Substitutions in a minibinder directed at an EpsF homolog

The starting design was an 84-residue helical minibinder modelled against a probable glucosyltransferase, an EpsF homolog from Geomicrobium, whose sequence here may represent a single domain. All structures and changes in binding were computed, and none was confirmed by measurement.

Target: MILVVLGTQELPFTRLLEQVNNLKEKGVIEEEIIVQNGHTPADQFAHLNATPFFSYDEMSELYDQASVIISHGGTGSLITGIKKNKPVIAVARLSQHGEHNDDHQTEIVAQFKETEHIIASDSLEEDIKRAFAGFKPAPYESGQTQIITMIRNYINNI

Starting binder: SVQQIIDGGRLFLDAVRRYGSPEEIRQAEAAVARIESALRAGNRREARDLLAQFLEDSARNDSVAFNVRPPFAKLIREQREANQ

A model of the two together, with the target as the first chain:
Amino acid sequence: MILVVLGTQELPFTRLLEQVNNLKEKGVIEEEIIVQNGHTPADQFAHLNATPFFSYDEMSELYDQASVIISHGGTGSLITGIKKNKPVIAVARLSQHGEHNDDHQTEIVAQFKETEHIIASDSLEEDIKRAFAGFKPAPYESGQTQIITMIRNYINNI
Amino acid sequence: SVQQIIDGGRLFLDAVRRYGSPEEIRQAEAAVARIESALRAGNRREARDLLAQFLEDSARNDSVAFNVRPPFAKLIREQREANQ
């Protein structure tokens, strides 16, 4: 099963849904596709099983069942897949397409690509093939120890 | 200094507002209000202790922790340089 995560942004991300639906129609994707589509209308896409929002527990179970995650560039959805040791393909929302008010998701995606945690999408068809060929995300260590050390040092010096 | 308490609190509040859940945002705003109240009362030690709690609580959210670290490092460096 492939899980597609669009997040909670109110602006539409139709561009991603179109690409995924077309790849299913072409037979590039043989797996079942489950979509968390948020505020993006999905009824027009015949090959997608879309639900706007899932509960926390439902999302956690979907992440566990997924063989591949295709996600927008939201830090929360990316880290969730990375911590579960899943192949994650990130497609940043772009302001030029009306998908986000800014392009900050491109910066998030670039950071996780640089550390080899995700596949930053360039060509979704090839990225899916790479994910199924055995892309192994680098181990994710939460930055909590580092940030907690920084916080405590800050507090001690003010 | 009082300014360093304000600067640290504002930086993390901005990160929680951008990356936190609605509940986390409400808790962060309440925490900052308590810090500000302590500062207005002249209770700088209490404000610092409240700040410490707020910053560590905020960093439990992985998205907040990830995104706050670069600008926090910049803030610390700039404050150190200003004291040179």

The binder's first, third and fourth helices lay around the target's C-terminal helix. Binder Phe12, Leu51, Leu55 and Phe72 covered its nonpolar face, which included Ile147, Met150, Ile151, Tyr154 and Ile155. Binder Ser63, Phe66 and Asn67 met a second patch around target Thr75, while binder Arg18, Glu56 and Asp62 formed salt bridges with target Asp102, Arg152 and Lys83, respectively. Each step altered the parent sequence, meaning the best design up to that point, and was compared with it.

1. Isoleucine in place of Ala59, in the third helix, probably left the binder holding the target about as tightly. The larger side chain added target Ile148 and Ile151 to an existing contact with Ile147, but binder Arg60 and Asn67 lost hydrogen bonds, perhaps offsetting the gain. The parent sequence was retained.

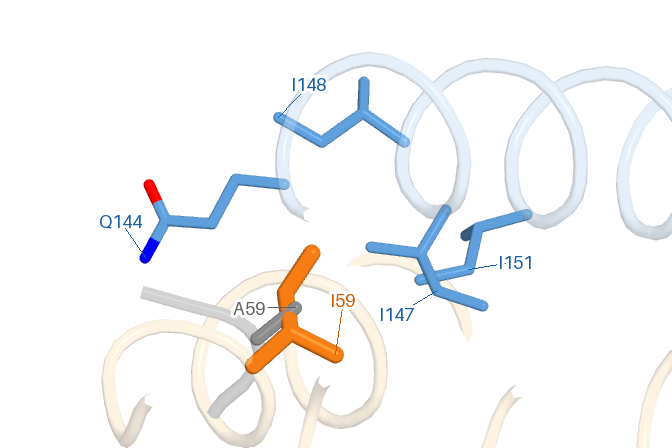
Isoleucine in place of Ala59 near target Gln144, Ile147, Ile148 and Ile151, with the old side chain gray, the new one orange and target residues blue. These views use one predicted model apiece and draw its polar contacts as dashes; the text follows the consensus of the predictions, so the two can differ.

2. Bearing serine in place of Ala73, in the fourth helix, the binder was predicted to bind with essentially unchanged strength. Both small residues only grazed target Met150, and the hydroxyl found no partner on the target. The substitution was not kept.

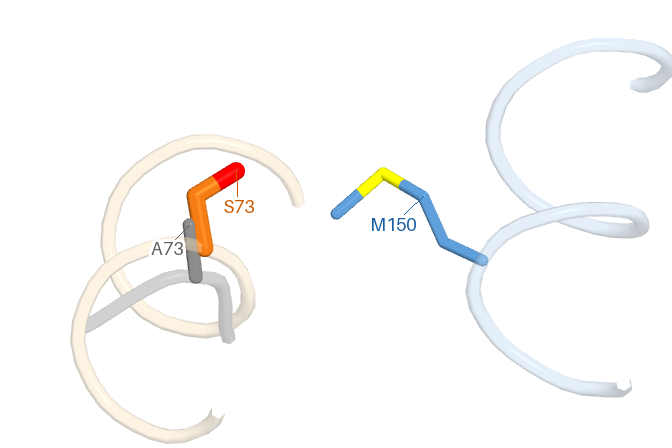
Serine in place of Ala73, beside target Met150.

3. The binder with alanine in place of Ile5, isoleucine in place of Arg60 and methionine in place of Ala73 was a far weaker predicted hit, and was discarded. Originally, Ile5 and Ala73 had brushed target Ile158 and Met150, and Arg60 had made a backbone hydrogen bond to target Gln144. The variant could not be placed reliably, so contacts offered no explanation.

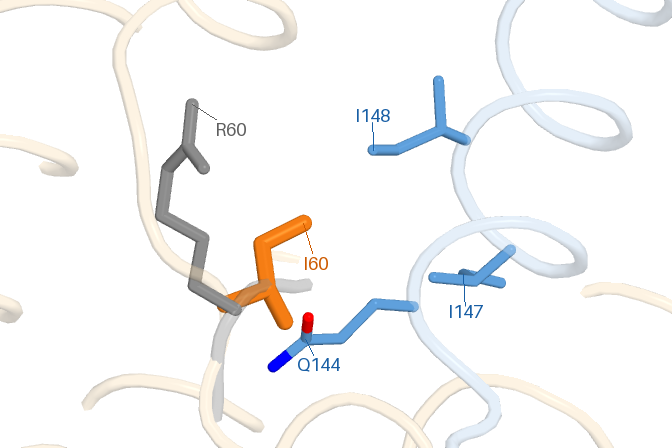
Isoleucine in place of Arg60, with target Gln144, Ile147 and Ile148.

4. Under the substitution of histidine in place of Asn67, in the fourth helix, predicted binding was better. Histidine preserved the hydrogen bond to target Thr75 and also packed against Thr75 and Ile108. A ring supplying both polarity and surface apparently suited this mixed patch, although binder Ser63 lost its hydrogen bond to target Gly76. This variant became the parent sequence.

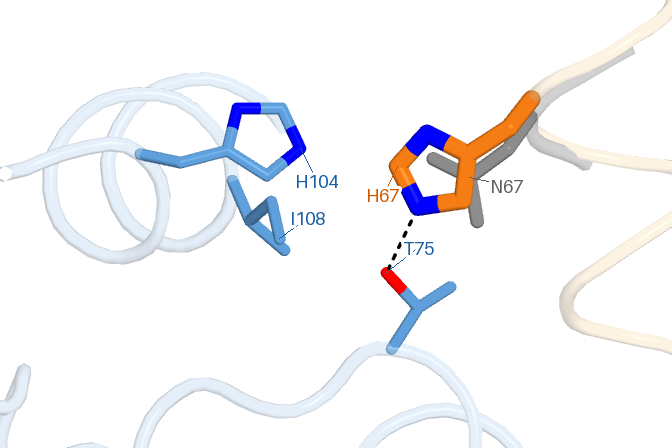
Histidine in place of Asn67, among target Thr75, His104 and Ile108.

5. When glutamate in place of Ala52 and alanine in place of Ser63 were introduced, modelled binding improved. Glu52 continued to lie against target Ile155, with no salt bridge yet to nearby Arg152. Ala63 packed against target Thr75, which the serine had by then scarcely reached, so a small nonpolar group may have fitted better. Their contributions could not be separated, and both were carried forward.

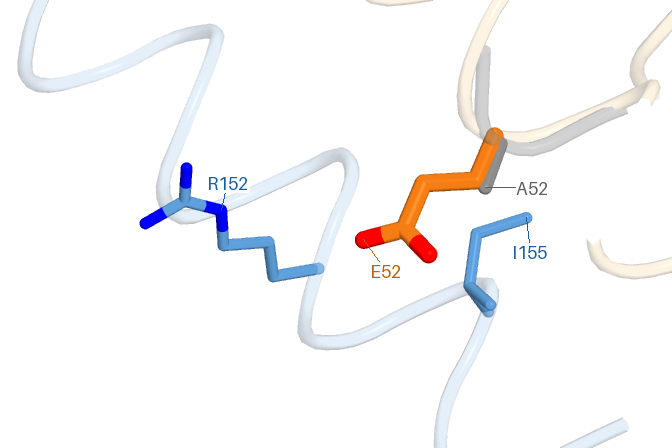
Glutamate in place of Ala52, near target Arg152 and Ile155.

6. Leucine in place of Ala63, valine in place of Ala65 and methionine in place of Gln79 together gave a probable large loss in affinity. Leu63 reached target Ile79, and Val65 packed against target Gly143 and Ile147. Met79, however, gave up the glutamine's hydrogen bonds to the backbone of target Tyr154 and Asn157. That loss, or crowding at position 63, may have been responsible, and all three were dropped.

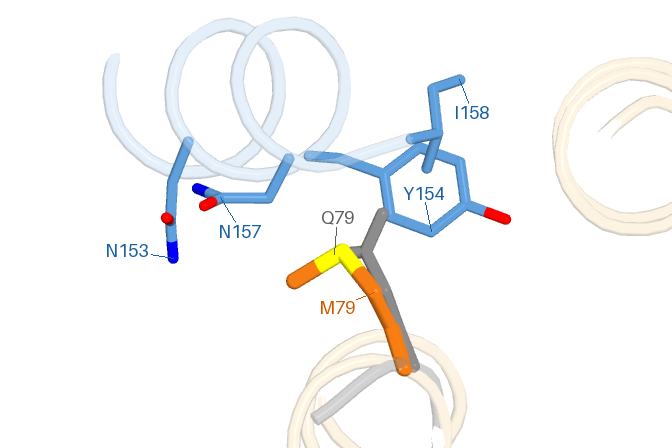
Methionine in place of Gln79 near target Asn153, Tyr154, Asn157 and Ile158, with the old binder laid onto the new pose.

7. Glycine in place of Phe72, in the fourth helix, probably left the binder holding the target far less tightly. The ring had spanned target Ile147, Met150, Ile151 and Tyr154, whereas glycine made no lasting contact. The substitution presumably emptied the middle of the hydrophobic interface and may also have loosened the helix. Phe72 stayed.

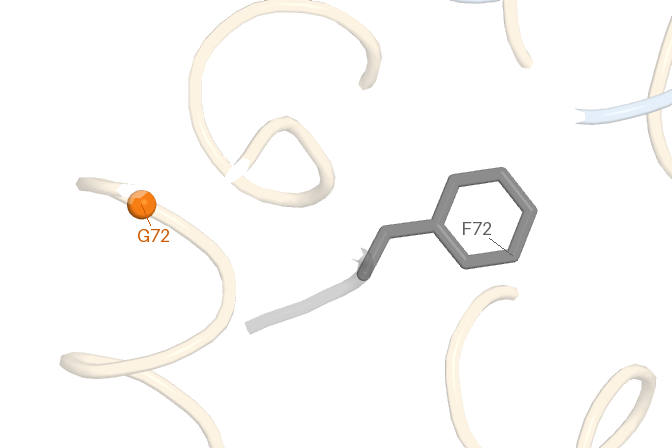
Glycine in place of Phe72, with the old binder laid onto the new pose and no target residue near enough to draw.

8. Bearing leucine in place of His67, the binder was predicted to bind far less strongly. No dependable arrangement of the complex emerged, so the new contacts were unknown. Asparagine and histidine had both hydrogen-bonded to target Thr75, which leucine's side chain cannot do, suggesting that this position needed a polar group. His67 was retained.

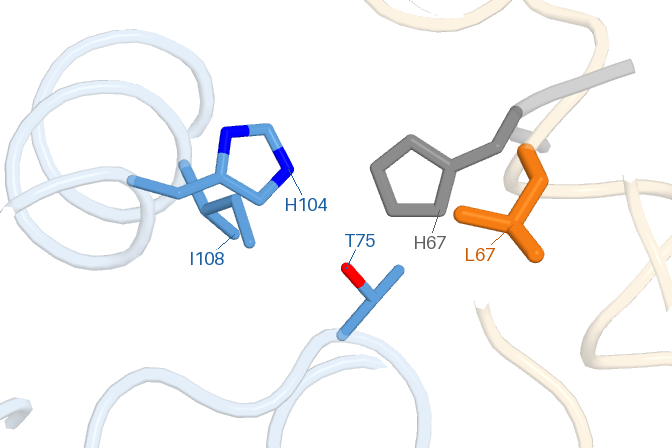
Leucine in place of His67 near target Thr75, His104 and Ile108, with the variant laid onto the earlier design's pose.

9. The binder with methionine in place of Glu56, alanine in place of Leu75 and lysine in place of Arg80 was a comparable predicted hit. Met56 kept the packing against target Ile148 and Ile151 and lay against Arg152 without the former salt bridge. Ala75 largely withdrew from target Tyr154, and Lys80 lost a faint contact with target Asn153. Neither the bridge nor the leucine appeared essential, but the parent sequence stood.

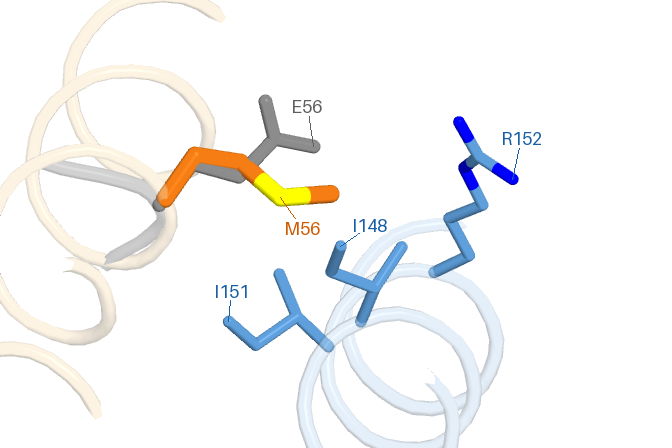
Methionine in place of Glu56, with target Ile148, Ile151 and Arg152.

10. With glutamine in place of Ser1, isoleucine in place of Ala59 and tyrosine in place of Ile76, predicted binding was better. Gln1, like serine, hardly met target Ile158, while Ile59 again extended to target Ile148 and Ile151. Tyr76 added target Asn153 to the contacts with Met150 and Tyr154, plausibly because its broad ring covered more of the helix. Ile59 alone had been neutral in step 1, which pointed toward Tyr76 without isolating it. All three entered the parent sequence.

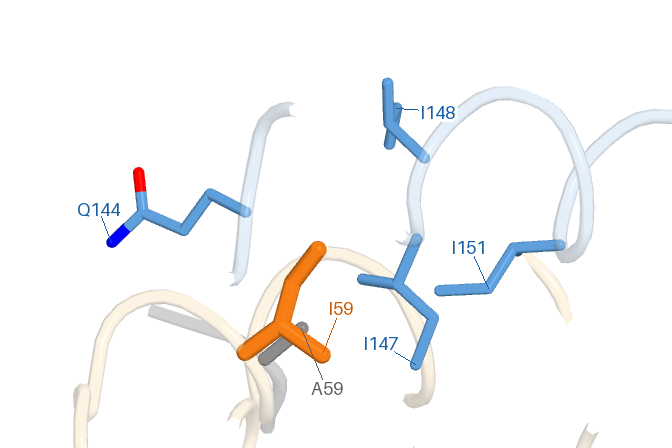
Isoleucine in place of Ala59, among target Gln144, Ile147, Ile148 and Ile151.

11. When histidine in place of Arg18 was introduced in the first helix, modelled binding was left essentially unchanged. The salt bridge to target Asp102 disappeared and packing against target His104 dwindled, implying that these contacts contributed little. Arg18 remained.

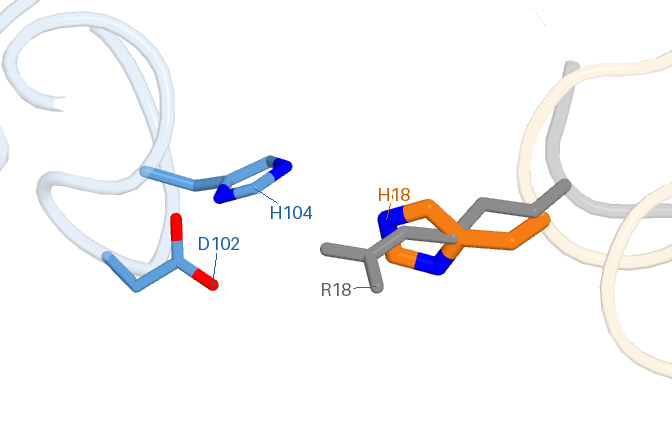
Histidine in place of Arg18, near target Asp102 and His104.

12. Asparagine in place of Arg18, valine in place of Ile59 and tyrosine in place of Phe72 amounted to a probable large loss in affinity. Asn18 left the target, and Val59 no longer reached target Ile148. Tyr72 hydrogen-bonded to the backbone of target Met150 and Ile151 but lost Ile147. Since position 18 had tolerated histidine and position 59 alanine, a hydroxyl in the hydrophobic centre was the likeliest, though unproven, cause. The set was rejected.

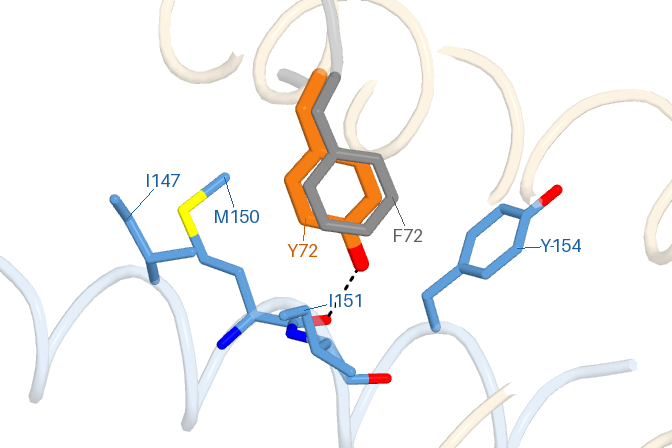
Tyrosine in place of Phe72, with target Ile147, Met150, Ile151 and Tyr154.

13. Asparagine in place of Arg60, in the third helix, probably left binding about as tight. Either residue only skimmed target Gln144, so the positive charge seemed unimportant there. The parent sequence was unchanged.

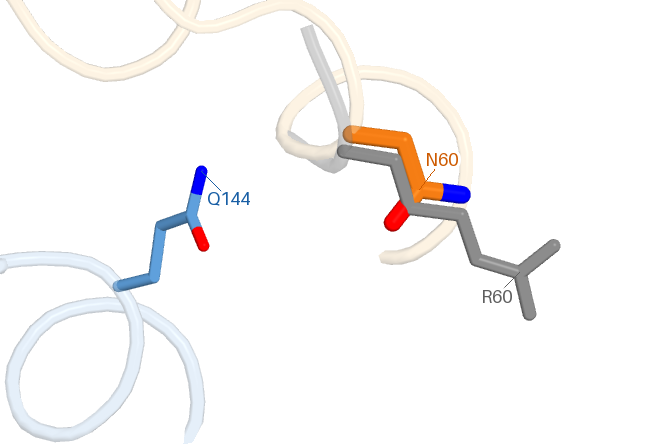
Asparagine in place of Arg60, beside target Gln144.

14. Bearing glycine in place of Ala73, methionine in place of Leu75 and leucine in place of Asn83, the binder was expected to bind far less strongly. These fourth-helix positions lost, respectively, packing on target Met150, packing on target Tyr154 and a hydrogen bond to the backbone of target Asn157. Glycine may also have destabilized the helix, but no single cause was established. None was kept.

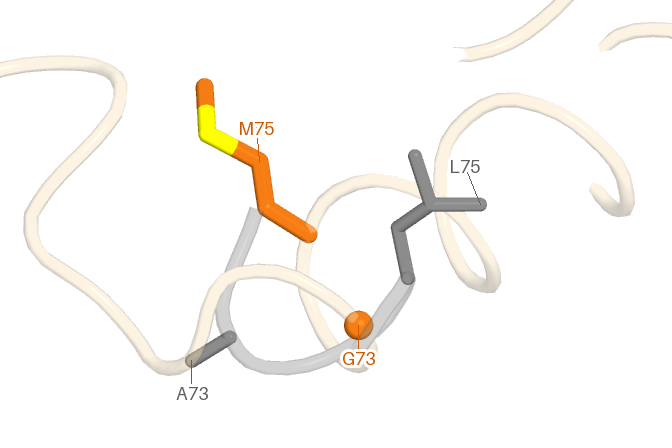
Methionine in place of Leu75 and glycine in place of Ala73, with the old binder laid onto the new pose and no target residue near enough to draw.

15. The binder with glutamate in place of Arg18, threonine in place of Tyr76 and histidine in place of Arg80 was a far weaker predicted hit. The binder shifted, and none of the new residues held a steady contact. Threonine forfeited the ring's coverage of target Met150, Asn153 and Tyr154, while glutamate may have been repelled by target Asp102. Arg80 had been marginal, so the other two were likelier causes. The variant was set aside.

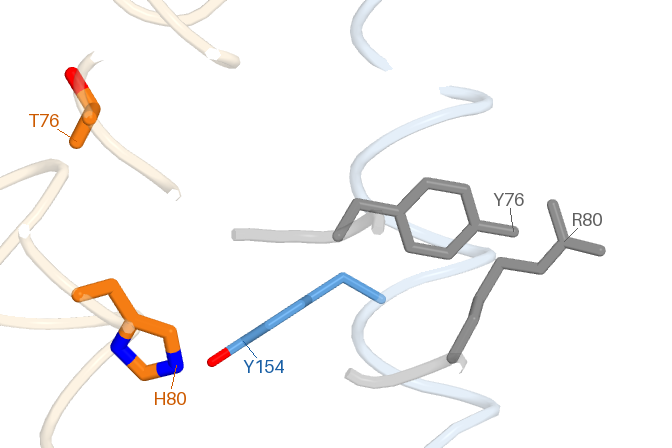
Threonine in place of Tyr76 and histidine in place of Arg80 near target Tyr154, with the old binder laid onto the new pose.

16. With methionine in place of Phe66, in the fourth helix, predicted binding was much worse. The ring had touched target Thr75, Ile79, Gln111 and Phe112, of which methionine kept only Phe112. Binder His67 and Tyr19 also lost their hydrogen bonds to target Thr75 and His104, suggesting that the rigid ring had organized this whole patch. Phe66 was retained.

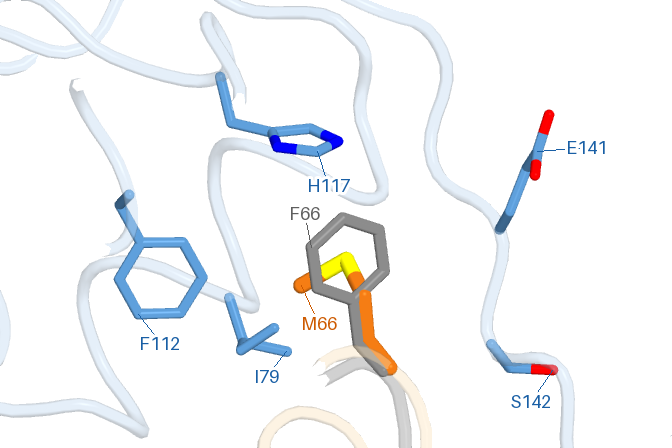
Methionine in place of Phe66 near target Ile79, Phe112, His117, Glu141 and Ser142, with the old binder laid onto the new pose.

17. When glutamate in place of Asp7, lysine in place of Arg48 and leucine in place of Ala65 were introduced, modelled binding improved. Glu7 remained peripheral to target Tyr154. Lys48 kept the packing on target Ile155 and Ile158 and added a hydrogen bond to the backbone of Ile158. Leu65 lay against target Ser142, Gln144 and Ile147, apparently filling space that alanine had left open. Binder Glu52 also gained a salt bridge to target Arg152, although binder Ile59 lost contacts with target Gln144 and Ile151. Credit could not be divided, and all three were adopted.

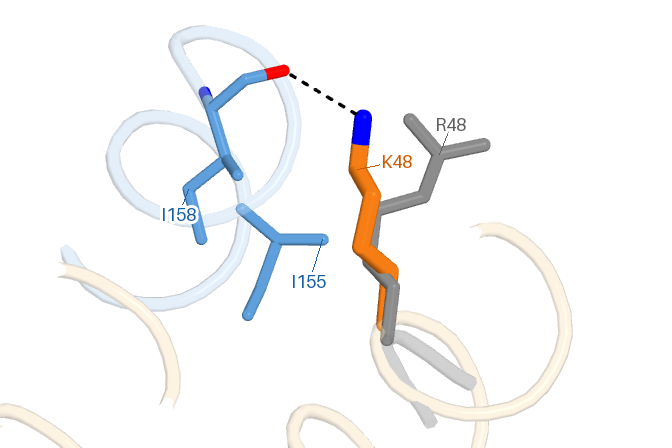
Lysine in place of Arg48, with target Ile155 and Ile158.

The best design combined the substitutions of steps 4, 5, 10 and 17. It was predicted to bind far better than the starting design, and its interface was modelled with confidence.

Final binder: QVQQIIEGGRLFLDAVRRYGSPEEIRQAEAAVARIESALRAGNRREAKDLLEQFLEDSIRNDAVLFHVRPPFAKLYREQREANQ

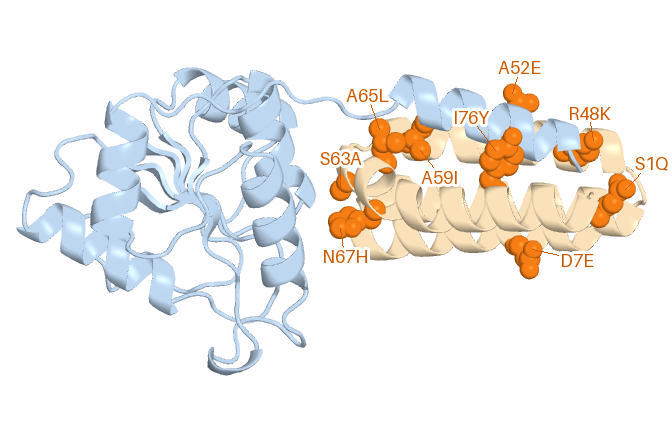
The whole final complex, with the target pale blue, the binder pale orange and side chains that differ from the start as orange spheres.

The predictions favored a binder that gripped two patches. On the target's C-terminal helix, they favored phenylalanine at binder position 72, across target Ile147, Met150, Ile151 and Tyr154. Around target Thr75, they favored an aromatic ring at binder position 66 and a ring able to hydrogen-bond at 67. Single substitutions supported these three positions. Less certainly, because they arrived in groups, the predictions favored binder Ala63, Leu65, Tyr76, Lys48 and Glu52, along with polar residues at 79 and 83 to meet the target's backbone. Binder positions 18, 56 and 60 each tolerated the loss of their charge.

The substitutions to avoid, by prediction, were glycine at binder position 72, methionine at 66 and leucine at 67. Tyrosine at 72, leucine at 63, glycine at 73, threonine at 76 and glutamate at 18 were suspect, having appeared only in combinations that fared poorly.